User: What surface of the target, a peptidase M23 domain-containing protein, does this 71-residue minibinder cover?

Target: MLPSALVAQTDSIRIICPLNEAVVVPPPTNVIRYDIEDLCIVLTSIPDSVVKACTNARVTNVVQNPDDNNKWEVVIFCKYKDKEYYFWYTGLESVVVRRHESLKQGQSLGTIKPGGRIEFLMYDFETQVDPTKYLDCKGVLKRGF

Starting binder: QLTFEELKEKFIKYVKVILKLAAEDDDEDDEGDSDFARELRASLNMMARRYARRLLRYLLQLLEQELQKKQ

In silico complex, binder last:
């Protein structure tokens, strides 16, 4: 029988940070807050502008931001241990993936402008969850309120 | 700064995105990839819910601003 410490090491999905050396930043002040329960995080990186798939996944959606047609959004799907996870990336300047495409963890989805910001959302099926509980990246702090 | 005209514009933009995604979901059902069609439907539901919350928050904020102007 395996000890419980080994089971704990494999209990939950672990995702990489979408940007190298990412930090969590406050939302822009001119953005209307639409939901006090919104658990999205805003990420930026000084040295990195390449947005990466946080896990092995399949692209479900590639859409233009309805509020800013110069920006793109990507949704990807991952099935892990009988759970179905979706990850939603916003704020991309360019996208290099297509609907249906299979992705490897770390594969580029596209880019942001230098100093740019992305929103990163995570869903357990259709229920939004806090991505900071699952992220394995340096510099990402637990989200504050 | 928010107006009812801006709310109408956002509603139209968001609905157009949702309708486009729904059309993509229909195409996947026709091609027999039921797993992918299910995945698309779930993502459509997530997006529609977030857009709806956004629209309701816009409306609430606009109403609060209008009430402040009348004081």
């Amino acid at each position: 029988m395996l000890p419980s410490a080994l089971v704990a090491q494999t209990d939950s999905i672990r995702i990489i940070c979408p940007l190298n050396e990412a930090v969590v930043v406050p939302p822009p002040t001119n953005v209307i807050r639409y939901d006090i329960e919104d658990l999205c995080i805003v990420l930026t990186s000084i040295p990195d502008s390449v947005v990466k798939a946080c896990t092995n996944a399949r692209v479900t959606n590639v859409v233009q931001n309805p509020d800013d047609n110069n920006k793109w959004e990507v949704v990807i799907f991952c099935k892990y241990k009988d759970k179905e996870y979706y990850f939603w990336y916003t704020g991309l300047e360019s996208v290099v993936v297509r609907r249906h495409e299979s992705l490897k963890q770390g594969q580029s989805l596209g880019t942001i402008k230098p100093g740019g910001r992305i929103e990163f959302l995570m869903y357990d099926f259709e229920t939004q969850v806090d991505p900071t509980k699952y992220l394995d990246c340096k510099g990402v702090l637990k989200r504050g309120f | 700064q928010l107006t009812f005209e801006e709310l109408k514009e956002k509603f139209i933009k968001y609905v157009k995105v949702i309708l486009k995604l729904a059309a993509e979901d229909d195409d996947e059902d026709d091609e027999g990839d039921s797993d992918f069609a299910r995945e698309l439907r779930a993502s459509l539901n997530m997006m529609a819910r977030r857009y709806a919350r956004r629209l309701l928050r816009y409306l609430l904020q606009l109403l609060e601003q209008e009430l402040q102007k009348k004081q």

Reply: Two binder helices cover a face of strands bearing target Tyr86, Trp88 and Tyr123, along with neighbouring loops. The structures are modelled, so every effect on binding is a prediction rather than a measurement. Each mutant is compared with the parent, the best design so far.

User: Binder Arg50 pairs with target Asp38 and Glu119, and binder Arg53 with target Asp35. Is R50K with R53D beneficial, detrimental or neutral?

Reply: Detrimental, by prediction. Of those salt bridges, only the one to Asp38 survives. Placing aspartate near an acidic target loop may hurt, though the substitutions aren't separated.

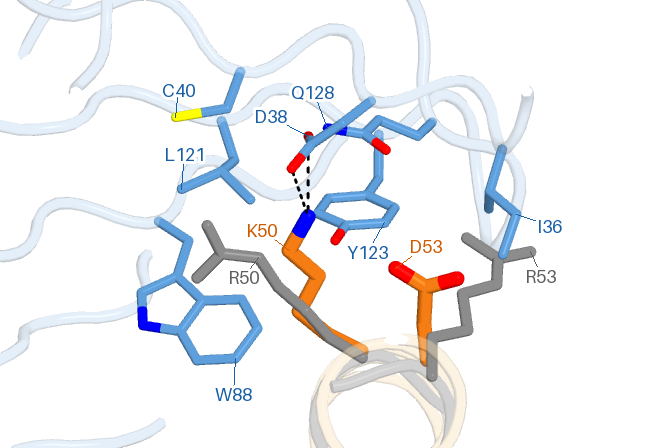
R50K and R53D near target Ile36, Asp38 and Trp88, with old side chains gray, new ones orange and target residues blue. These views use one predicted model apiece and draw its polar contacts as dashes; the text counts only contacts that most of the models share.

User: Binder Phe36 rests against target Arg58, Thr60, Arg99 and His100, while binder Glu39 pairs with that Arg58. Claim: F36N with E39D binds better than the parent. Agree?

Reply: Disagree; it is predicted to bind worse. Asn36 only grazes target Arg58. Asp39 keeps the salt bridge but sits near target Glu84, so repulsion may contribute.

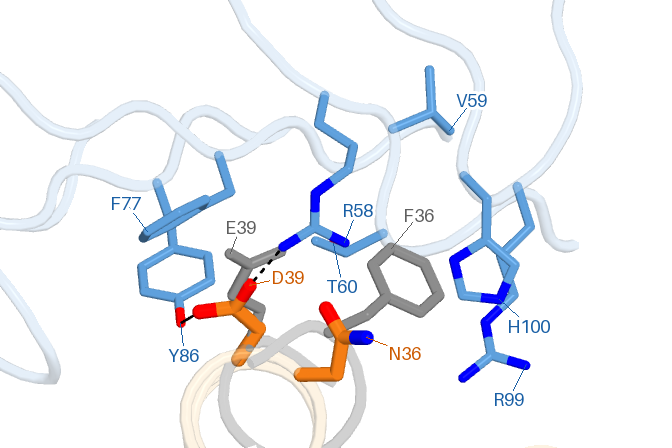
F36N and E39D near target Arg58, Phe77 and Tyr86.

User: Binder Glu28 engages target Arg99 and His100, and binder Tyr58 touches target Ile32. Would E28K with Y58W improve our hit?

Reply: No, a lateral change is predicted. Those contacts disappear, but new salt bridges from binder Asp25 and Asp33 to target arginines may compensate.

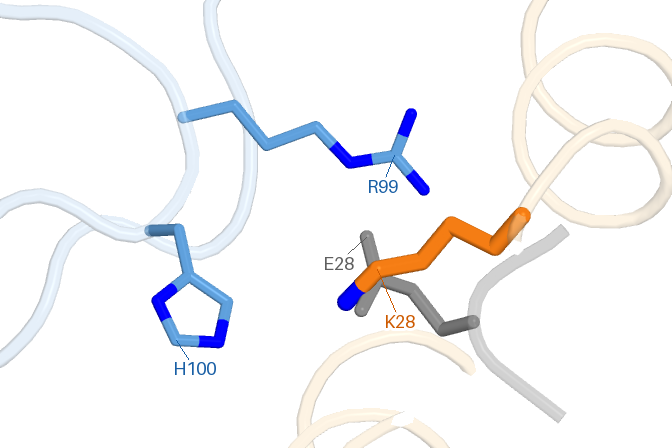
E28K beside target Arg99 and His100.

User: Binder Leu40 touches target Thr60, and binder Arg49 brushes target Glu126. True or false: L40Y with R49L weakens binding.

Reply: False; predicted binding barely shifts. Tyr40 lies against target Asn61 and Arg99, perhaps an even trade, and Leu49 has no stable partner.

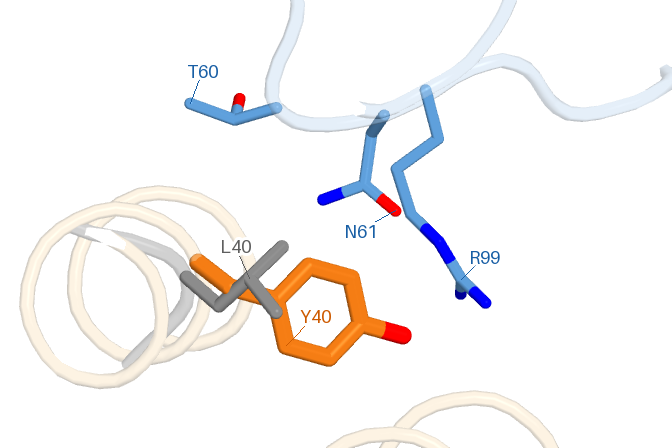
L40Y near target Thr60, Asn61 and Arg99.

User: Besides its two salt bridges, binder Arg50 leans on target Trp88 and Leu121. Is R50Q predicted to improve on the parent?

Reply: Yes, a predicted improvement, and this mutant becomes the parent. Gln50 keeps that packing and hydrogen-bonds to target Asp38. Binder Arg53 shifts from target Asp35 to Ile36 and the Glu37 backbone. A neutral amide may cost less to partly bury than a charge.

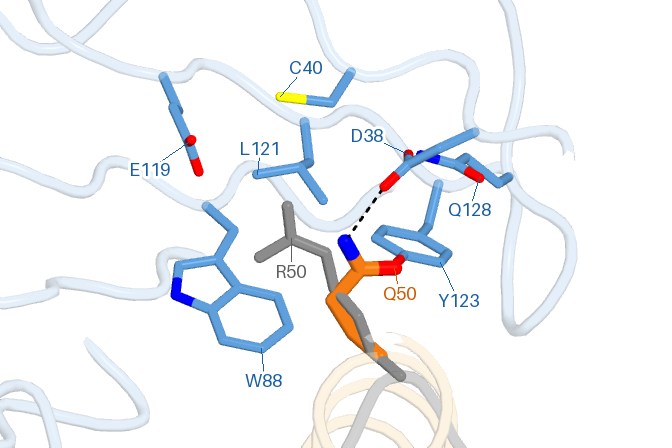
R50Q among target Asp38, Trp88, Glu119 and Leu121.

User: Binder Ser43 hydrogen-bonds to target Thr60 and Asn61, and binder Arg53 to the target's Glu37 backbone. Which way does binding move with S43H and R53N?

Reply: Sharply downward, in the prediction. His43 contacts target Thr60, Val75 and Tyr86 without those hydrogen bonds, and Asn53 scarcely reaches the target. Crowding and a lost loop contact could both matter.

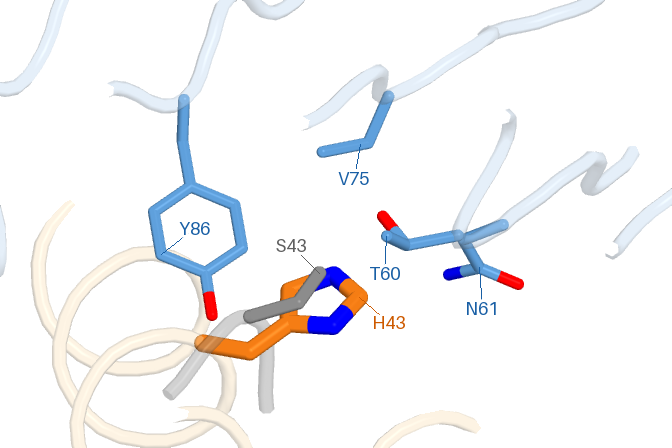
S43H near target Thr60, Asn61, Val75 and Tyr86.

User: Binder Tyr51 contacts target Pro66, Trp88 and Glu73, and binder Arg54 pairs with that glutamate. How would you label Y51K with R54H?

Reply: Strongly detrimental, as modelled. Lys51 retains only Trp88, and His54 loses the salt bridge. Aromatic packing, the bonds to Glu73, or both probably matter.

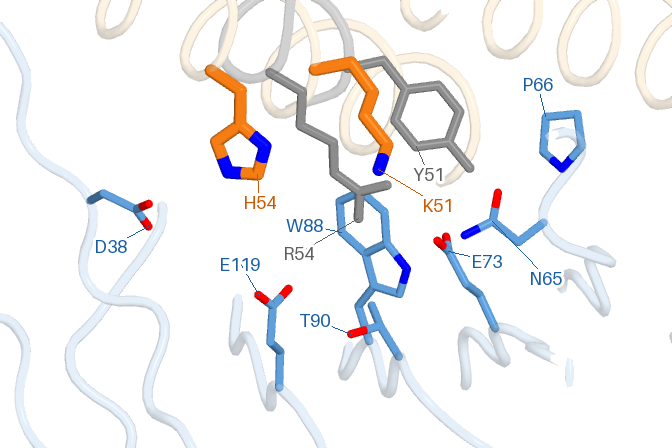
Y51K and R54H near target Pro66, Glu73 and Trp88.

User: S43V removes the binder hydroxyl that bonds to target Thr60 and Asn61. Claim: this mutant binds better. Agree?

Reply: Disagree; it is predicted to be about equal. Val43 still touches target Tyr86, suggesting the hydrogen bonds are dispensable if the side chain stays small.

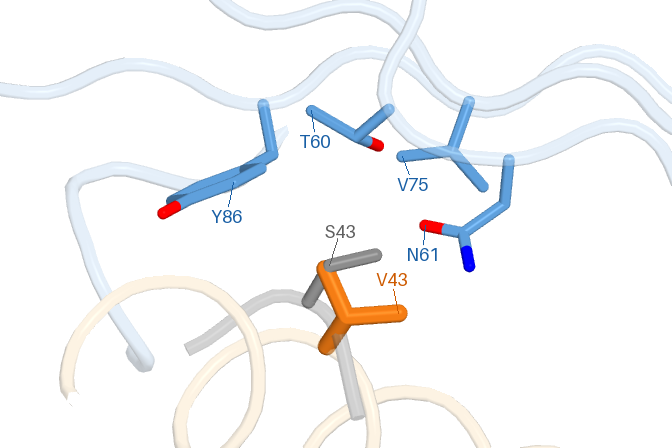
S43V beside target Thr60, Asn61 and Tyr86.

User: Binder Glu24 pairs with target Arg99, and binder Ser43 bonds to target Thr60 and Asn61. Would switching to E24W with S43M help?

Reply: No, a predicted setback. Both keep their neighbours, but packing replaces the polar bonds. Bulk at 43 may be unwelcome, as the histidine mutant also suggests. Binder Phe36 loses contacts too, but does so harmlessly with S43V.

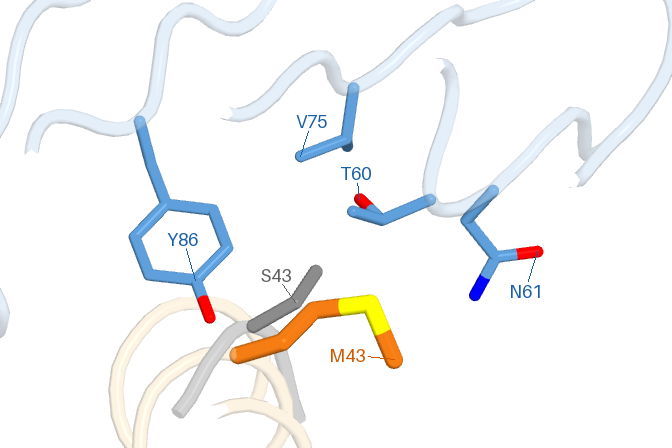
S43M near target Thr60, Asn61 and Tyr86.

User: Binder Phe36 covers target Arg58, Thr60, Arg99 and His100. True or false: F36L weakens binding.

Reply: False; computed binding hardly changes. Leu36 makes no lasting contact, so the ring seems dispensable, perhaps helped by binder Asp25 pairing with target Arg99.

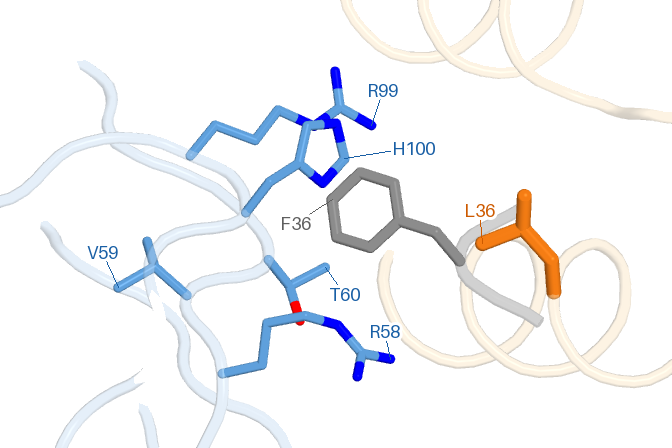
F36L near target Arg58, Thr60, Arg99 and His100.

User: Binder Met47 sits against target Asn61, Val75 and Trp88, and binder Tyr51 against target Pro66 and Trp88. Is M47D with Y51L predicted to be an improvement?

Reply: No, a large predicted step backward. The binder cannot be placed reliably, so its new contacts are unknown. Putting a charge on a hydrophobic patch while removing an aromatic ring is a plausible cause.

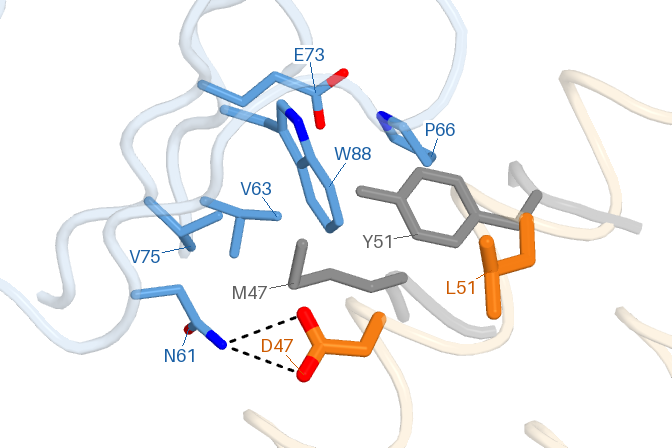
M47D and Y51L with target Pro66, Val75 and Trp88.

User: Binder Lys10 pairs with target Asp67, and binder Met46 touches target Val75, Tyr86, Trp88 and Tyr123. Where does binding go with K10R and M46A?

Reply: Downward, by prediction. Arg10 preserves the salt bridge, whereas Ala46 reaches only Tyr123, making lost packing the likelier explanation.

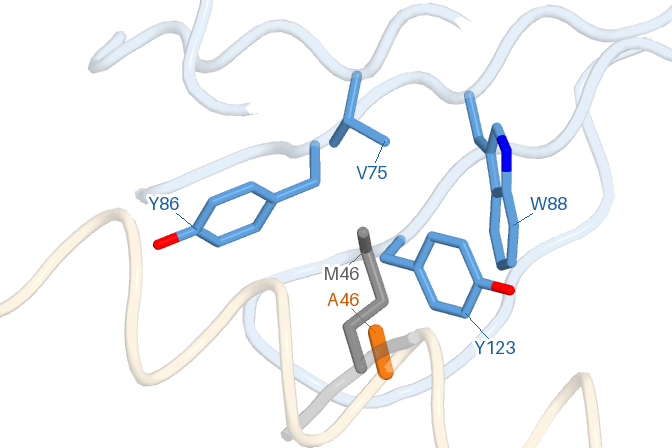
M46A among target Val75, Tyr86, Trp88 and Tyr123.

User: Binder Glu24 forms a salt bridge with target Arg99. Is E24Q beneficial, detrimental or neutral?

Reply: Neutral, as modelled. Gln24 still rests on Arg99, so the charge pair apparently adds little.

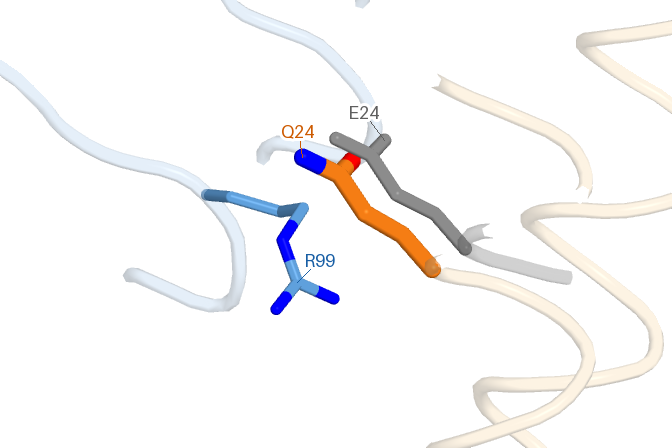
E24Q beside target Arg99.

User: Binder Val17, in the first helix, touches target Pro66. Claim: V17L binds better. Agree?

Reply: Disagree; expected binding is about equal. Leu17 also reaches target Val63, but binder Tyr51 leaves target Pro66, possibly cancelling the gain.

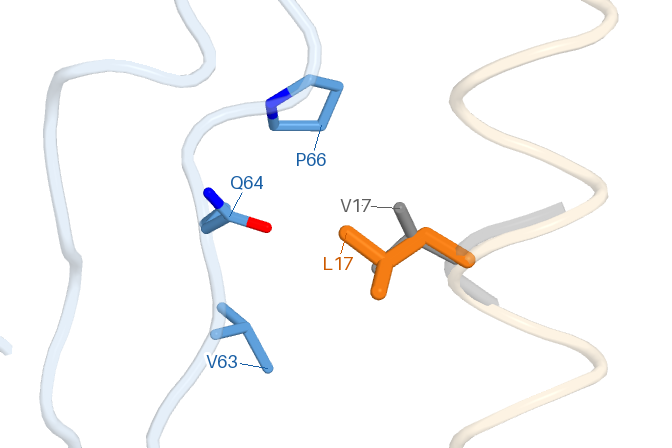
V17L near target Val63 and Pro66.

User: Binder Leu60 lies against target Tyr34 and Ile36. Would L60G improve our hit?

Reply: No, a sideways move is predicted. Gly60 only skims target Ile32 and Tyr34, suggesting that this peripheral packing contributes little.

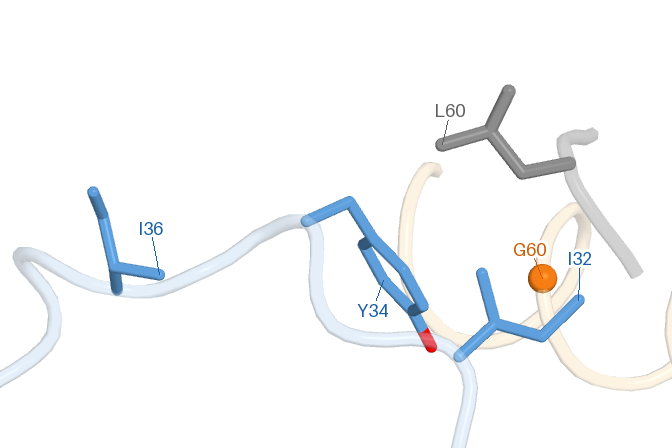
L60G near target Ile32, Tyr34 and Ile36.

User: Binder Leu21 lightly brushes target Asn61 and Val63. True or false: L21I weakens binding.

Reply: False; predicted binding holds steady. Ile21 settles against Val63, probably too small a gain to matter.

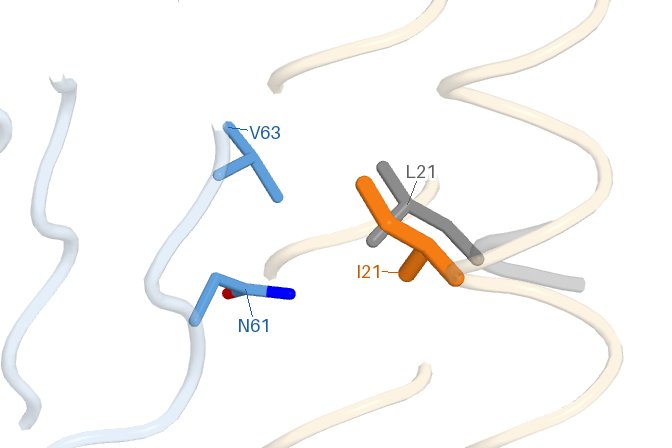
L21I beside target Asn61 and Val63.

User: F36V removes the binder ring lying on target Arg58, Thr60, Arg99 and His100. Which way does binding move?

Reply: Nowhere; the prediction stays flat. Like leucine, Val36 has no stable partner, and binder Asp25 again pairs with target Arg99, possibly compensating.

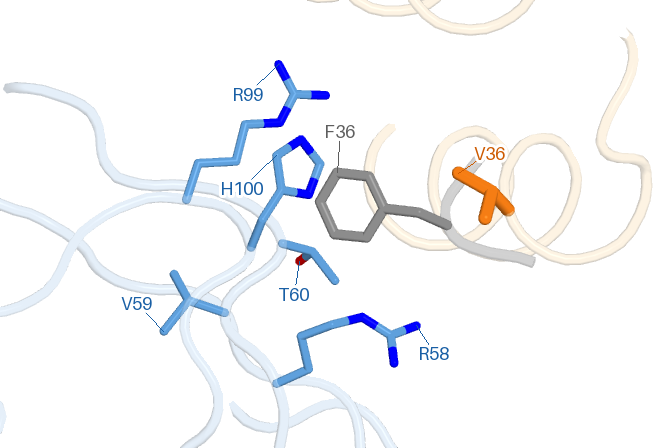
F36V near target Arg58, Thr60, Arg99 and His100.

User: Binder Met46 contacts target Val75, Tyr86, Trp88 and Tyr123, and binder Glu64 hydrogen-bonds to target Tyr34. Which label fits M46I with E64D?

Reply: Beneficial, by prediction, and both substitutions carry forward. Ile46 meets target Tyr86, Tyr123 and Glu126, and binder Ala42 also reaches that glutamate. Asp64 merely grazes target Asn30. Branched isoleucine may fit the tyrosines better, but neither substitution is tested alone.

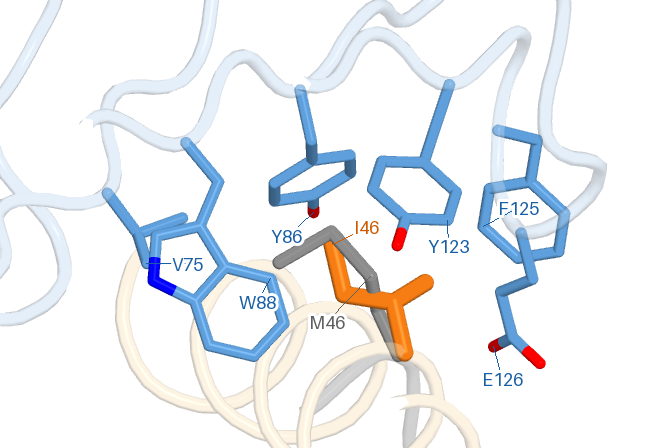
M46I among target Tyr86, Tyr123 and Glu126.

User: Which design is best overall?

Reply: The one carrying M46I, R50Q and E64D: QLTFEELKEKFIKYVKVILKLAAEDDDEDDEGDSDFARELRASLNIMARQYARRLLRYLLQLLDQELQKKQ

It is predicted to bind far better than the starting design, with a confidently modelled interface.

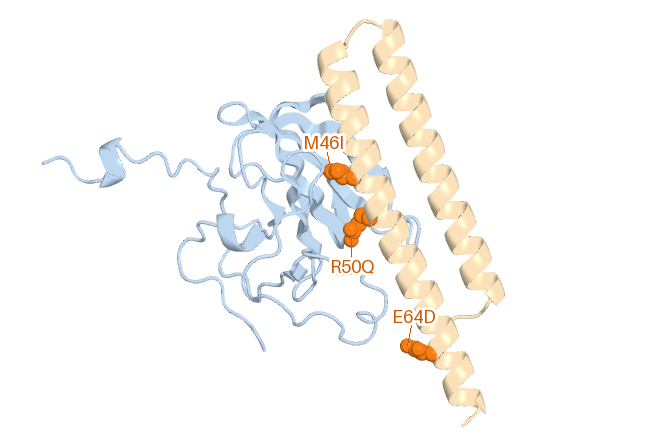
The final complex, with the target pale blue, the binder pale orange and the M46I, R50Q and E64D side chains as orange spheres.

User: What does this target want from a binder?

Reply: The predictions favor a second helix that lays hydrophobic side chains across the target's aromatic face: binder Ile46 on target Tyr86 and Tyr123, and binder Met47 and Tyr51 on target Trp88. At binder position 50 they prefer glutamine to arginine, the only gain traced to a single substitution, and at 43 they accept small serine or valine.

Around that core, they favor keeping binder Glu39 opposite target Arg58, and binder Arg53 and Arg54 beside the target's acidic residues. Binder positions 17, 21, 24, 36 and 60 tolerate the single substitutions tried.

The predictions argue against bulk at 43, truncation at 46, acids at 47 or 53, and losing the ring at 51, although each of those warnings rests on paired substitutions.